The target is a nuclear transport factor 2 family protein from Actinomycetota, possibly a single domain of it. The binder is a minibinder of 82 residues.

Target sequence: MSDELAIRNVVARLAMLSDGGDLEEYVDLFTDDARWDMPGGELQGRDNLLAGAIERRAAGTVGPGSNTRHVIATQTVEVDGDEAVSDAYWQFWVNTATEPSIALFGTYRDRLVRTGGGWKLAHRTIAFG

Starting binder: ESEEEKIEKFKTMFQSFSENSRETIIEQAKRAVKYNGGDDDDDDLLPELEELFEGNPDSDDFFKLLFKILFNNSDGFYFLNF

Folding the sequences together gives this model.
Amino acid sequence: MSDELAIRNVVARLAMLSDGGDLEEYVDLFTDDARWDMPGGELQGRDNLLAGAIERRAAGTVGPGSNTRHVIATQTVEVDGDEAVSDAYWQFWVNTATEPSIALFGTYRDRLVRTGGGWKLAHRTIAFG
Amino acid sequence: ESEEEKIEKFKTMFQSFSENSRETIIEQAKRAVKYNGGDDDDDDLLPELEELFEGNPDSDDFFKLLFKILFNNSDGFYFLNF
Repeated sequence: MSDELAIRNVVARLAMLSDGGDLEEYVDLFTDDARWDMPGGELQGRDNLLAGAIERRAAGTVGPGSNTRHVIATQTVEVDGDEAVSDAYWQFWVNTATEPSIALFGTYRDRLVRTGGGWKLAHRTIAFG
Repeated sequence: ESEEEKIEKFKTMFQSFSENSRETIIEQAKRAVKYNGGDDDDDDLLPELEELFEGNPDSDDFFKLLFKILFNNSDGFYFLNF
């Protein structure tokens, strides 16, 4: 499997695992000190990322029964040795069980690193629009 | 970056959204409040959130409340994940 294909799979699996998968598998796709940045907030560390995913599932803002879905769309990947950047458009869909619609659009700029366990997300910058 | 600066960035972002997007974010906040509402004080947050959004959505009180609900900075995690 090419590095680009493996990286595209990591980005896709992050969305799918967040929306409906095993959260231990979800958190394993991050480095230990992974960082998320978005307007209004930042989050760092695998434990904090896992805690957030658990809370969103329990609250029903994301995950099974929430009637929401993240869709990864247009994407580019640039690999440089053991580091890579993925740029992607995402869509956040709502009412997915009835009349699905796109509620928000945004972008991910993801920095990934090659590890003994495969490519993992080290830094995600999230923007809207 | 101070909490006030974070709230201002969130406000700018939120105000740039369409009405449908803003309503989606409010629905996410309502779900978060219901999840955290294990006592009577938390039950009051839902009517306050709804009233501020409908009546005074540009107020500092609205954005402080919405930010607190969505980002929960005291526990170091966030309810929004887009």

The site combines hydrophobic strand residues (Trp36, Met38, Trp90, Phe92, Leu104, Ile126, Phe128), a helix carrying Glu55, Arg56 and Ala59, and loops around Gly40 and Thr61. The binder meets it with its helices and a C-terminal loop. Every structure and binding outcome here is computed, and none is measured.

## Mutant 1

Introduced into this binder, F67H+N81P is a predicted improvement for binding. In binder helix 4, His67 hydrogen-bonds to the backbone of target Gly40, where phenylalanine only packed. In the terminal loop, Pro81 gives up asparagine's contacts with target Trp36 and Arg56, instead packing on Phe92 and making a backbone hydrogen bond to His70. The new bonds or proline's rigidity may help, but the mutations cannot be credited separately. Both carry forward in the incumbent, the best design so far.

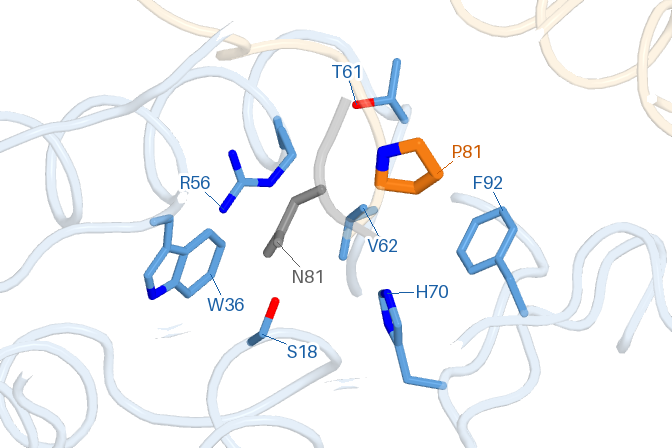
N81P near target Trp36, Arg56, His70 and Phe92, with the old side chain gray, the new one orange and target residues blue. In every panel, a dashed line is a polar contact in that particular model; the description keeps to bonds found in a majority of the models.

## Mutant 2

The F77Y+Y78N variant is expected to bind about as strongly as the incumbent, which stays. Binder loop residue 77 now only grazes target Leu43. Asn78 loses tyrosine's packing on target Leu43, Gly52 and Glu55 but keeps the backbone hydrogen bond to Arg56. That bond needs no particular side chain, which may explain the tolerance.

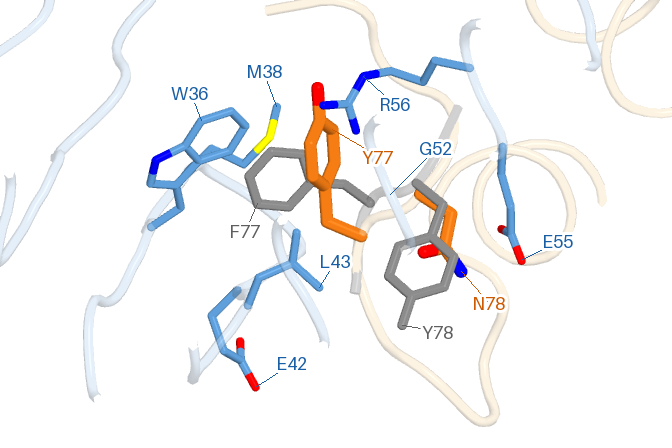
F77Y and Y78N with target Leu43, Gly52, Glu55 and Arg56.

## Mutant 3

The Q28M+F77K+F82I substitutions are neutral with respect to predicted affinity and are not kept. In binder helix 2, Met28 trades a hydrogen bond to the target's Thr61 backbone for added packing on Phe92. Lys77 shifts from target Leu43 to Glu55. At the binder's terminus, Ile82 keeps target Met38 and Ile126 and gains Trp36, but loses Trp90, Leu104, Phe128 and the hydrogen bond to Tyr108. Gains and losses may cancel.

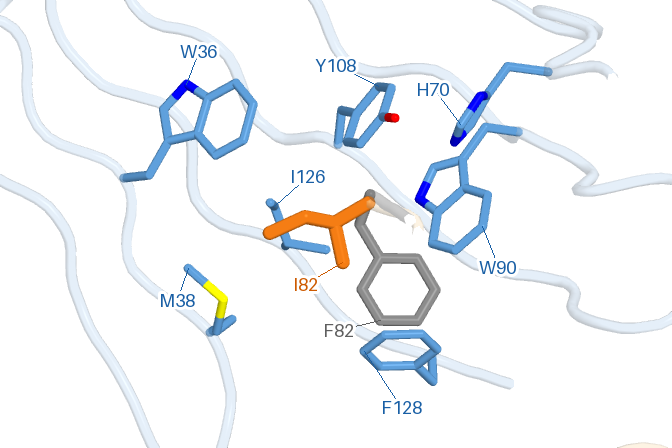
F82I among target Trp36, Met38, Trp90, Tyr108, Ile126 and Phe128.

## Mutant 4

Benchmarked against the incumbent, F71Q+F79K ranks far lower for predicted binding. Binder Phe71, in helix 4, covers target Met38, Gly40 and Gly41, whereas glutamine finds no stable contact. In the loop, Lys79 gains a salt bridge to target Glu55 and a backbone hydrogen bond to Thr61 but leaves Ala59. These polar gains apparently cannot replace the two rings, which are well suited to lying against small residues and exposed backbone.

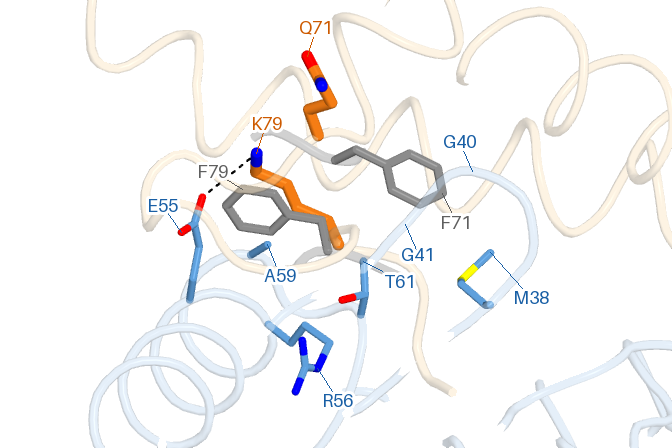
F71Q and F79K with target Met38, Gly40, Gly41, Glu55 and Ala59.

## Mutant 5

On this prediction, R31Q+F71H+F77D would make binding weaker. Gln31, in binder helix 2, still packs on target Thr61 but lacks arginine's hydrogen bonds to the Gly60 and Ser66 backbones. His71 only brushes the target's Gly40 loop and loses Met38, while Asp77 keeps the Leu43 contact. A polar residue at binder position 71 again accompanies a decline, although the other mutations may share the blame.

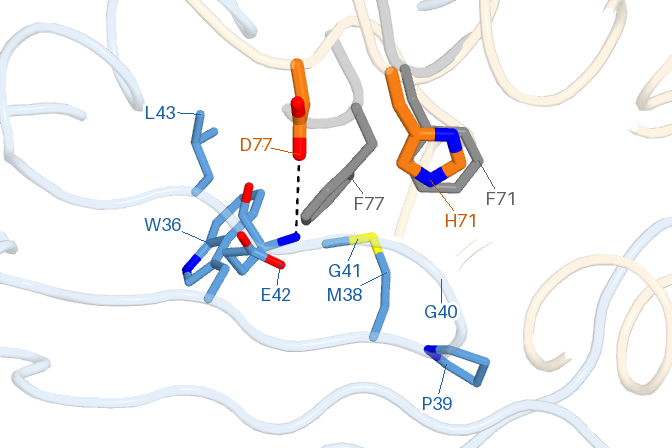
F71H and F77D beside target Met38, Gly40, Gly41 and Leu43.

## Mutant 6

For F10A+F17Y+L80F, computed binding is much lower. Binder residue 10, in helix 1, has little target contact before or after. In the binder's loops, Tyr17 keeps phenylalanine's packing on target Leu104 and Phe128, and Phe80 moves onto that same pair from Met38. The contacts do not explain the drop. Alanine might loosen the binder's fold, or the tyrosine hydroxyl might sit poorly on a hydrophobic patch.

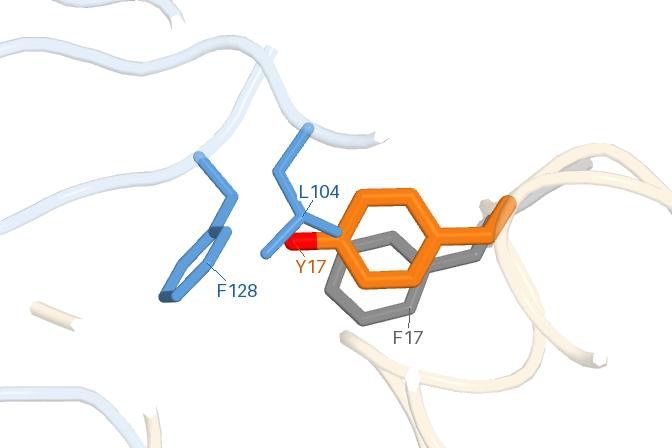
F17Y with target Leu104 and Phe128.

## Mutant 7

Introduced into the incumbent, Q28M+Y35H is predicted to be a neutral change and is set aside. Binder Met28 again swaps its hydrogen bond for packing on target Phe92. Further along helix 2, His35 packs less on target Glu55 than tyrosine does, but preserves the hydrogen bond to it and the contacts with Ala58 and Ala59. Either ring can donate a hydrogen bond, which may make them interchangeable here.

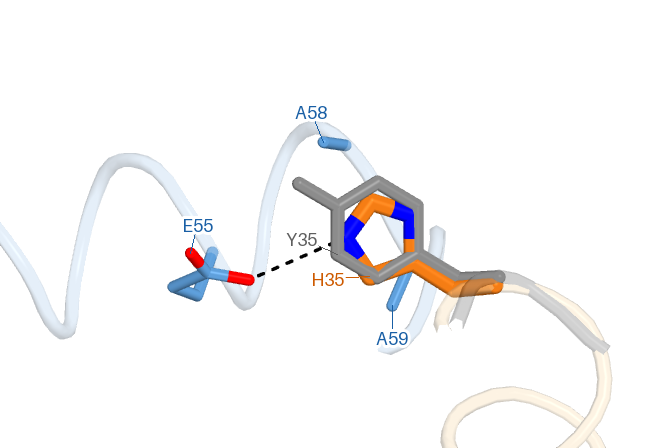
Y35H with target Glu55, Ala58 and Ala59.

## Mutant 8

The N36E+F79Y variant probably binds as strongly in the model, so the incumbent stands. Binder Asn36, in helix 2, has no lasting target contact, and glutamate there brings a like charge near target Glu55. Tyr79 retains the ring's packing on target Glu55 and Ala59 and adds a hydrogen bond to Glu55. The repulsion could offset that bond, or both could be minor.

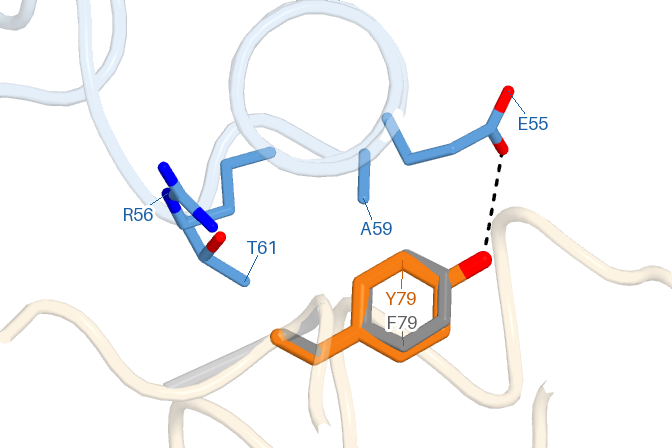
F79Y with target Glu55, Arg56, Ala59 and Thr61.

## Mutant 9

The F79D+F82Y substitutions reduce predicted affinity for the target. Binder Asp79 replaces packing on target Glu55 and Ala59 with a negative charge close to Glu55, a plausible double cost. Tyr82 hydrogen-bonds to target Arg56 and His70 and gains Trp36, but leaves Met38, Trp90, Leu104 and Tyr108. Its hydroxyl may draw it away from part of the hydrophobic pocket.

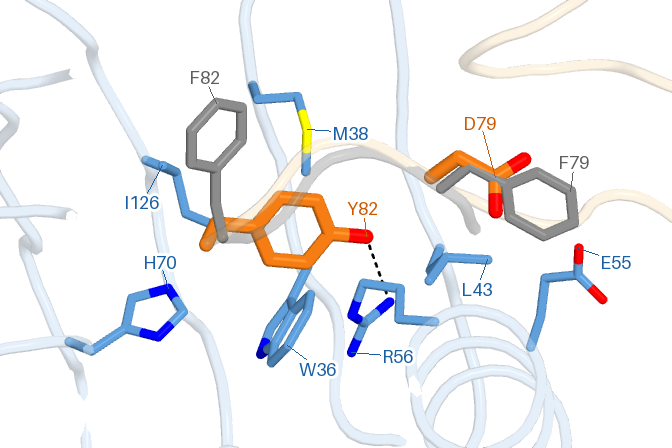
F79D and F82Y with target Trp36, Glu55, Arg56, His70 and Ile126.

## Mutant 10

Compared with the incumbent, R31K+F77I ranks about equally for modelled binding and is not adopted. Binder Lys31 keeps the packing on target Thr61 without arginine's hydrogen bonds to Gly60 and Ser66. Ile77 leaves target Leu43 and only skims Gly52. The arginine bonds therefore look dispensable, which points more suspicion at the other mutations in mutant 5.

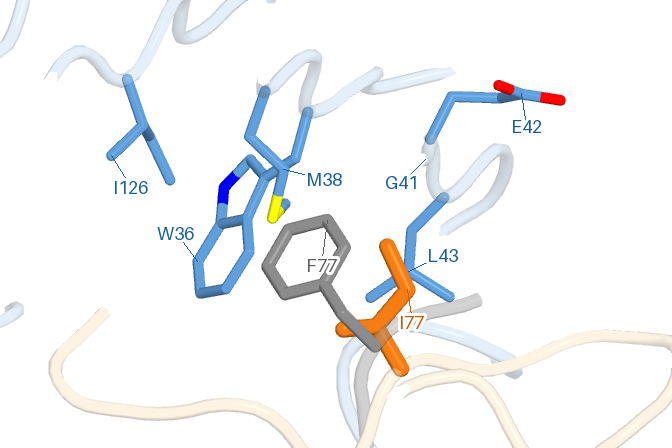
F77I with target Met38, Gly41, Glu42 and Leu43.

## Mutant 11

On this prediction, K6R+F77R+L80F would make binding no different, and the incumbent remains. In binder helix 1, Arg6 stays on target Gly40 but loses lysine's salt bridge to Glu42. Arg77 moves from target Leu43 to Glu55, and Phe80 adds Phe128 to leucine's Met38 contact. Since L80F is tolerated here, F10A or F17Y seems the likelier problem in mutant 6.

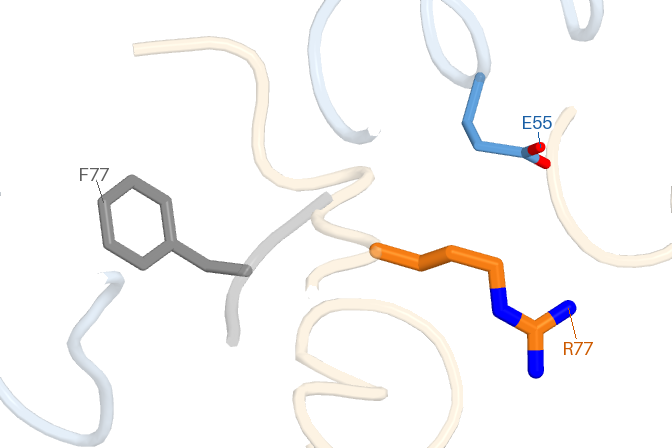
F77R beside target Glu55, with the old binder overlaid on the new pose.

## Mutant 12

For M13F+Y35M+F79Q, predicted binding is far lower. Phe13, in binder helix 1, touches target Pro39 and Phe128 just as methionine does. Met35 keeps target Ala58 and Ala59 but loses Glu55 and its hydrogen bond, while Gln79 loses Ala59 and hardly reaches Glu55. Removing both rings from this target helix is a likely cause, though Phe13 is not cleared.

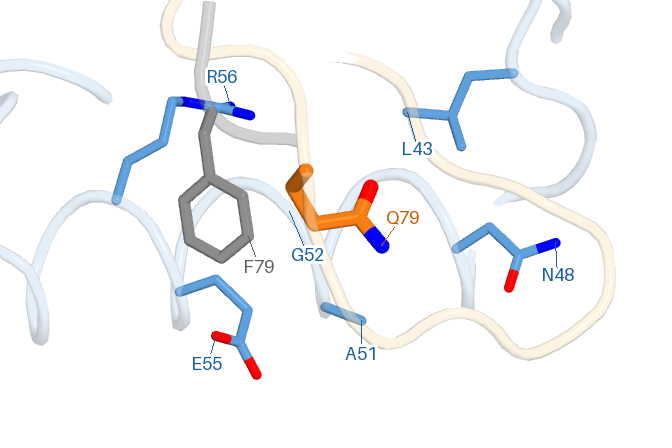
F79Q near target Gly52, Glu55 and Arg56, with the old binder overlaid on the new pose.

## Mutant 13

Introduced into the incumbent, G76N+F79L+F82L is a predicted setback for binding. Binder loop residue 76 stays at the fringe, near target Leu43. Leu79 keeps target Glu55 and picks up Arg56 and a backbone hydrogen bond to Thr61, but loses Ala59. Leu82 holds the Tyr108 bond and gains Trp36 while leaving target Trp90, Leu104 and Phe128. Hydrophobicity alone may not suffice at binder position 79, although losing the flexible glycine or changing the terminus could also matter.

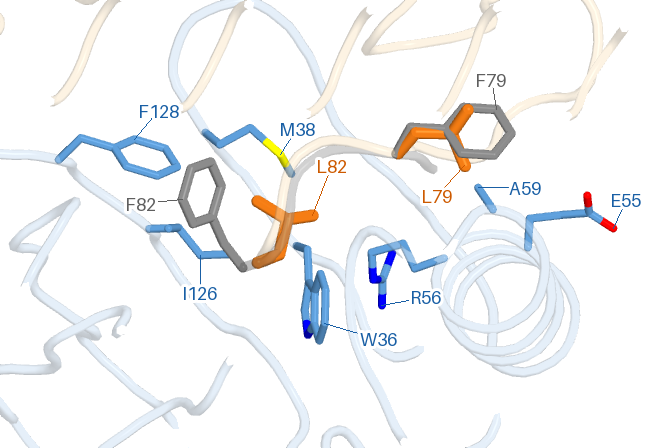
F79L and F82L with target Trp36, Met38, Glu55, Arg56 and Ile126.

## Mutant 14

The Q28F+A32E+P81Y variant is expected to bind about as strongly and is not retained. Binder Phe28 exchanges the hydrogen bond to target Thr61 for packing on Phe92. Glu32, also in helix 2, brings packing and a like charge to target Glu55, where alanine only grazed Ala59. Tyr81 leaves target His70 and Phe92 for Trp36, Met38, Glu42, Leu43 and Ile126, bonding to the Glu42 backbone. Binder Phe79 meanwhile loses target Glu55 and Ala59, so the new contacts may simply replace old ones.

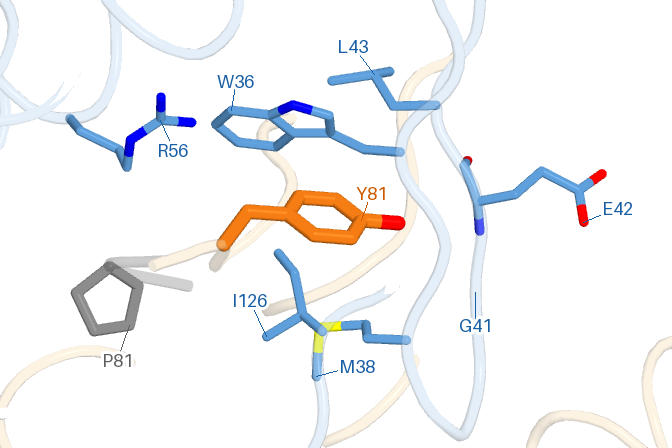
P81Y with target Trp36, Met38, Glu42, Leu43 and Ile126, with the old binder overlaid on the new pose.

## Mutant 15

The F17L+F77I+F82V substitutions enhance predicted affinity, and all three enter the new incumbent. Binder Leu17 keeps target Phe128 but releases Leu104, and Ile77 moves from Leu43 to Ala51 and Glu55. Val82 trades target Leu104 for Trp36 while holding Met38, Trp90, Ile126, Phe128 and the backbone hydrogen bond to Tyr108. Binder Thr24 and Gln28 now reach target Phe92, suggesting that smaller hydrophobic side chains let helix 2 settle closer. F77I gave no gain in mutant 10, but no mutation is tested alone.

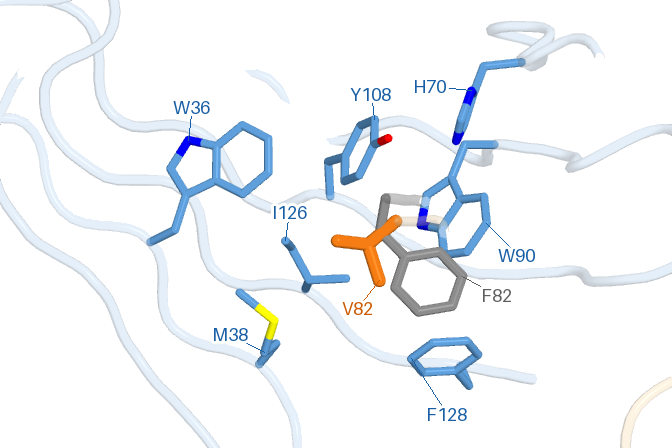
F82V among target Trp36, Met38, Trp90, Tyr108, Ile126 and Phe128.

## Mutant 16

Benchmarked against the new incumbent, S21Y+I25V ranks far lower for computed binding. Both positions lie in binder helix 2. Tyr21 packs on target Ala103, Leu104 and Phe105 but loses serine's hydrogen bond to the Ala103 backbone, and the shorter Val25 scarcely reaches Leu104. Binder Leu17 also loses target Phe128. The bulky ring may displace the helix, even though binder Thr24 takes over the bond to Ala103.

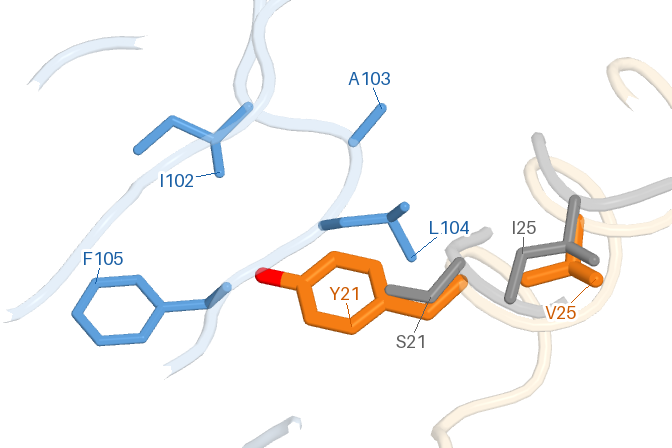
S21Y and I25V with target Ile102, Ala103, Leu104 and Phe105.

## Mutant 17

On this prediction, N20W+S21L would make binding weaker. In binder helix 2, Trp20 packs on target Ile102, Ala103 and Phe105, where asparagine made only glancing contact. Leu21 loses the hydrogen bond to target Ala103 and packs poorly, and binder Thr24 again supplies the bond while losing target Phe92. Both replacements of Ser21 accompany declines, suggesting that this strand edge suits a small hydrogen-bonding residue.

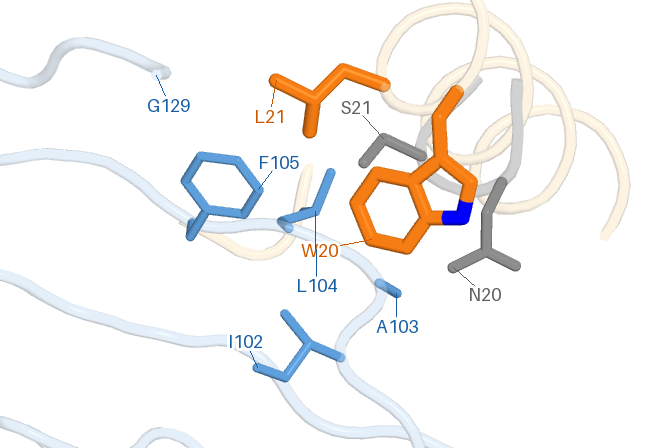
N20W and S21L with target Ile102, Ala103, Leu104 and Phe105.

## The final design

The best design overall is mutant 15, carrying F17L+F67H+F77I+N81P+F82V. It is predicted to bind far better than the starting binder, with a confidently modelled interface.

Final binder: ESEEEKIEKFKTMFQSLSENSRETIIEQAKRAVKYNGGDDDDDDLLPELEELFEGNPDSDDFFKLLHKILFNNSDGIYFLPV

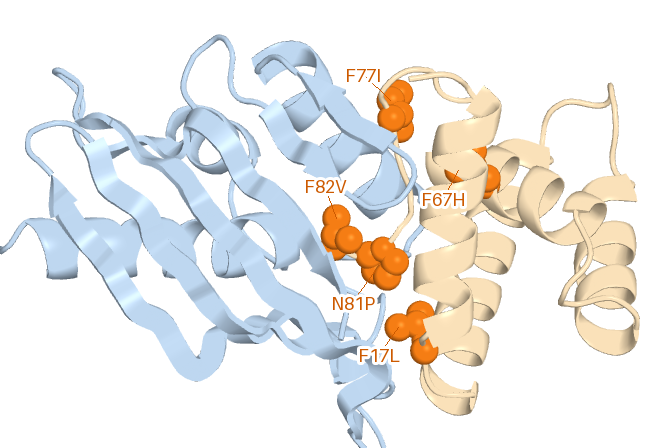
The final complex, with the target pale blue, the binder pale orange and side chains that differ from the start as orange spheres.

## What the target wants

Because mutations come in groups, each preference is an inference. The predictions favor phenylalanine at binder position 71, over target Met38, Gly40 and Gly41, and an aromatic ring at binder position 79, against the target's Glu55 helix. That helix also suits a hydrogen-bonding ring, tyrosine or histidine, at binder position 35. Binder position 21 does best with serine bonded to the target's Ala103 backbone, with Ile25 nearby on target Leu104.

The target's hydrophobic strands are best served by compact binder side chains: Leu17 on Phe128, Pro81 on Phe92, and Val82 in the pocket lined by Trp36, Met38, Trp90 and Ile126. Binder His67 adds a hydrogen bond to target Gly40. Binder positions 28 and 77 accept varied side chains.

The predictions disfavor polar replacements at binder position 71, non-aromatic residues at 79 and bulk at 21. Extra packing or a new salt bridge does not reliably compensate for those changes.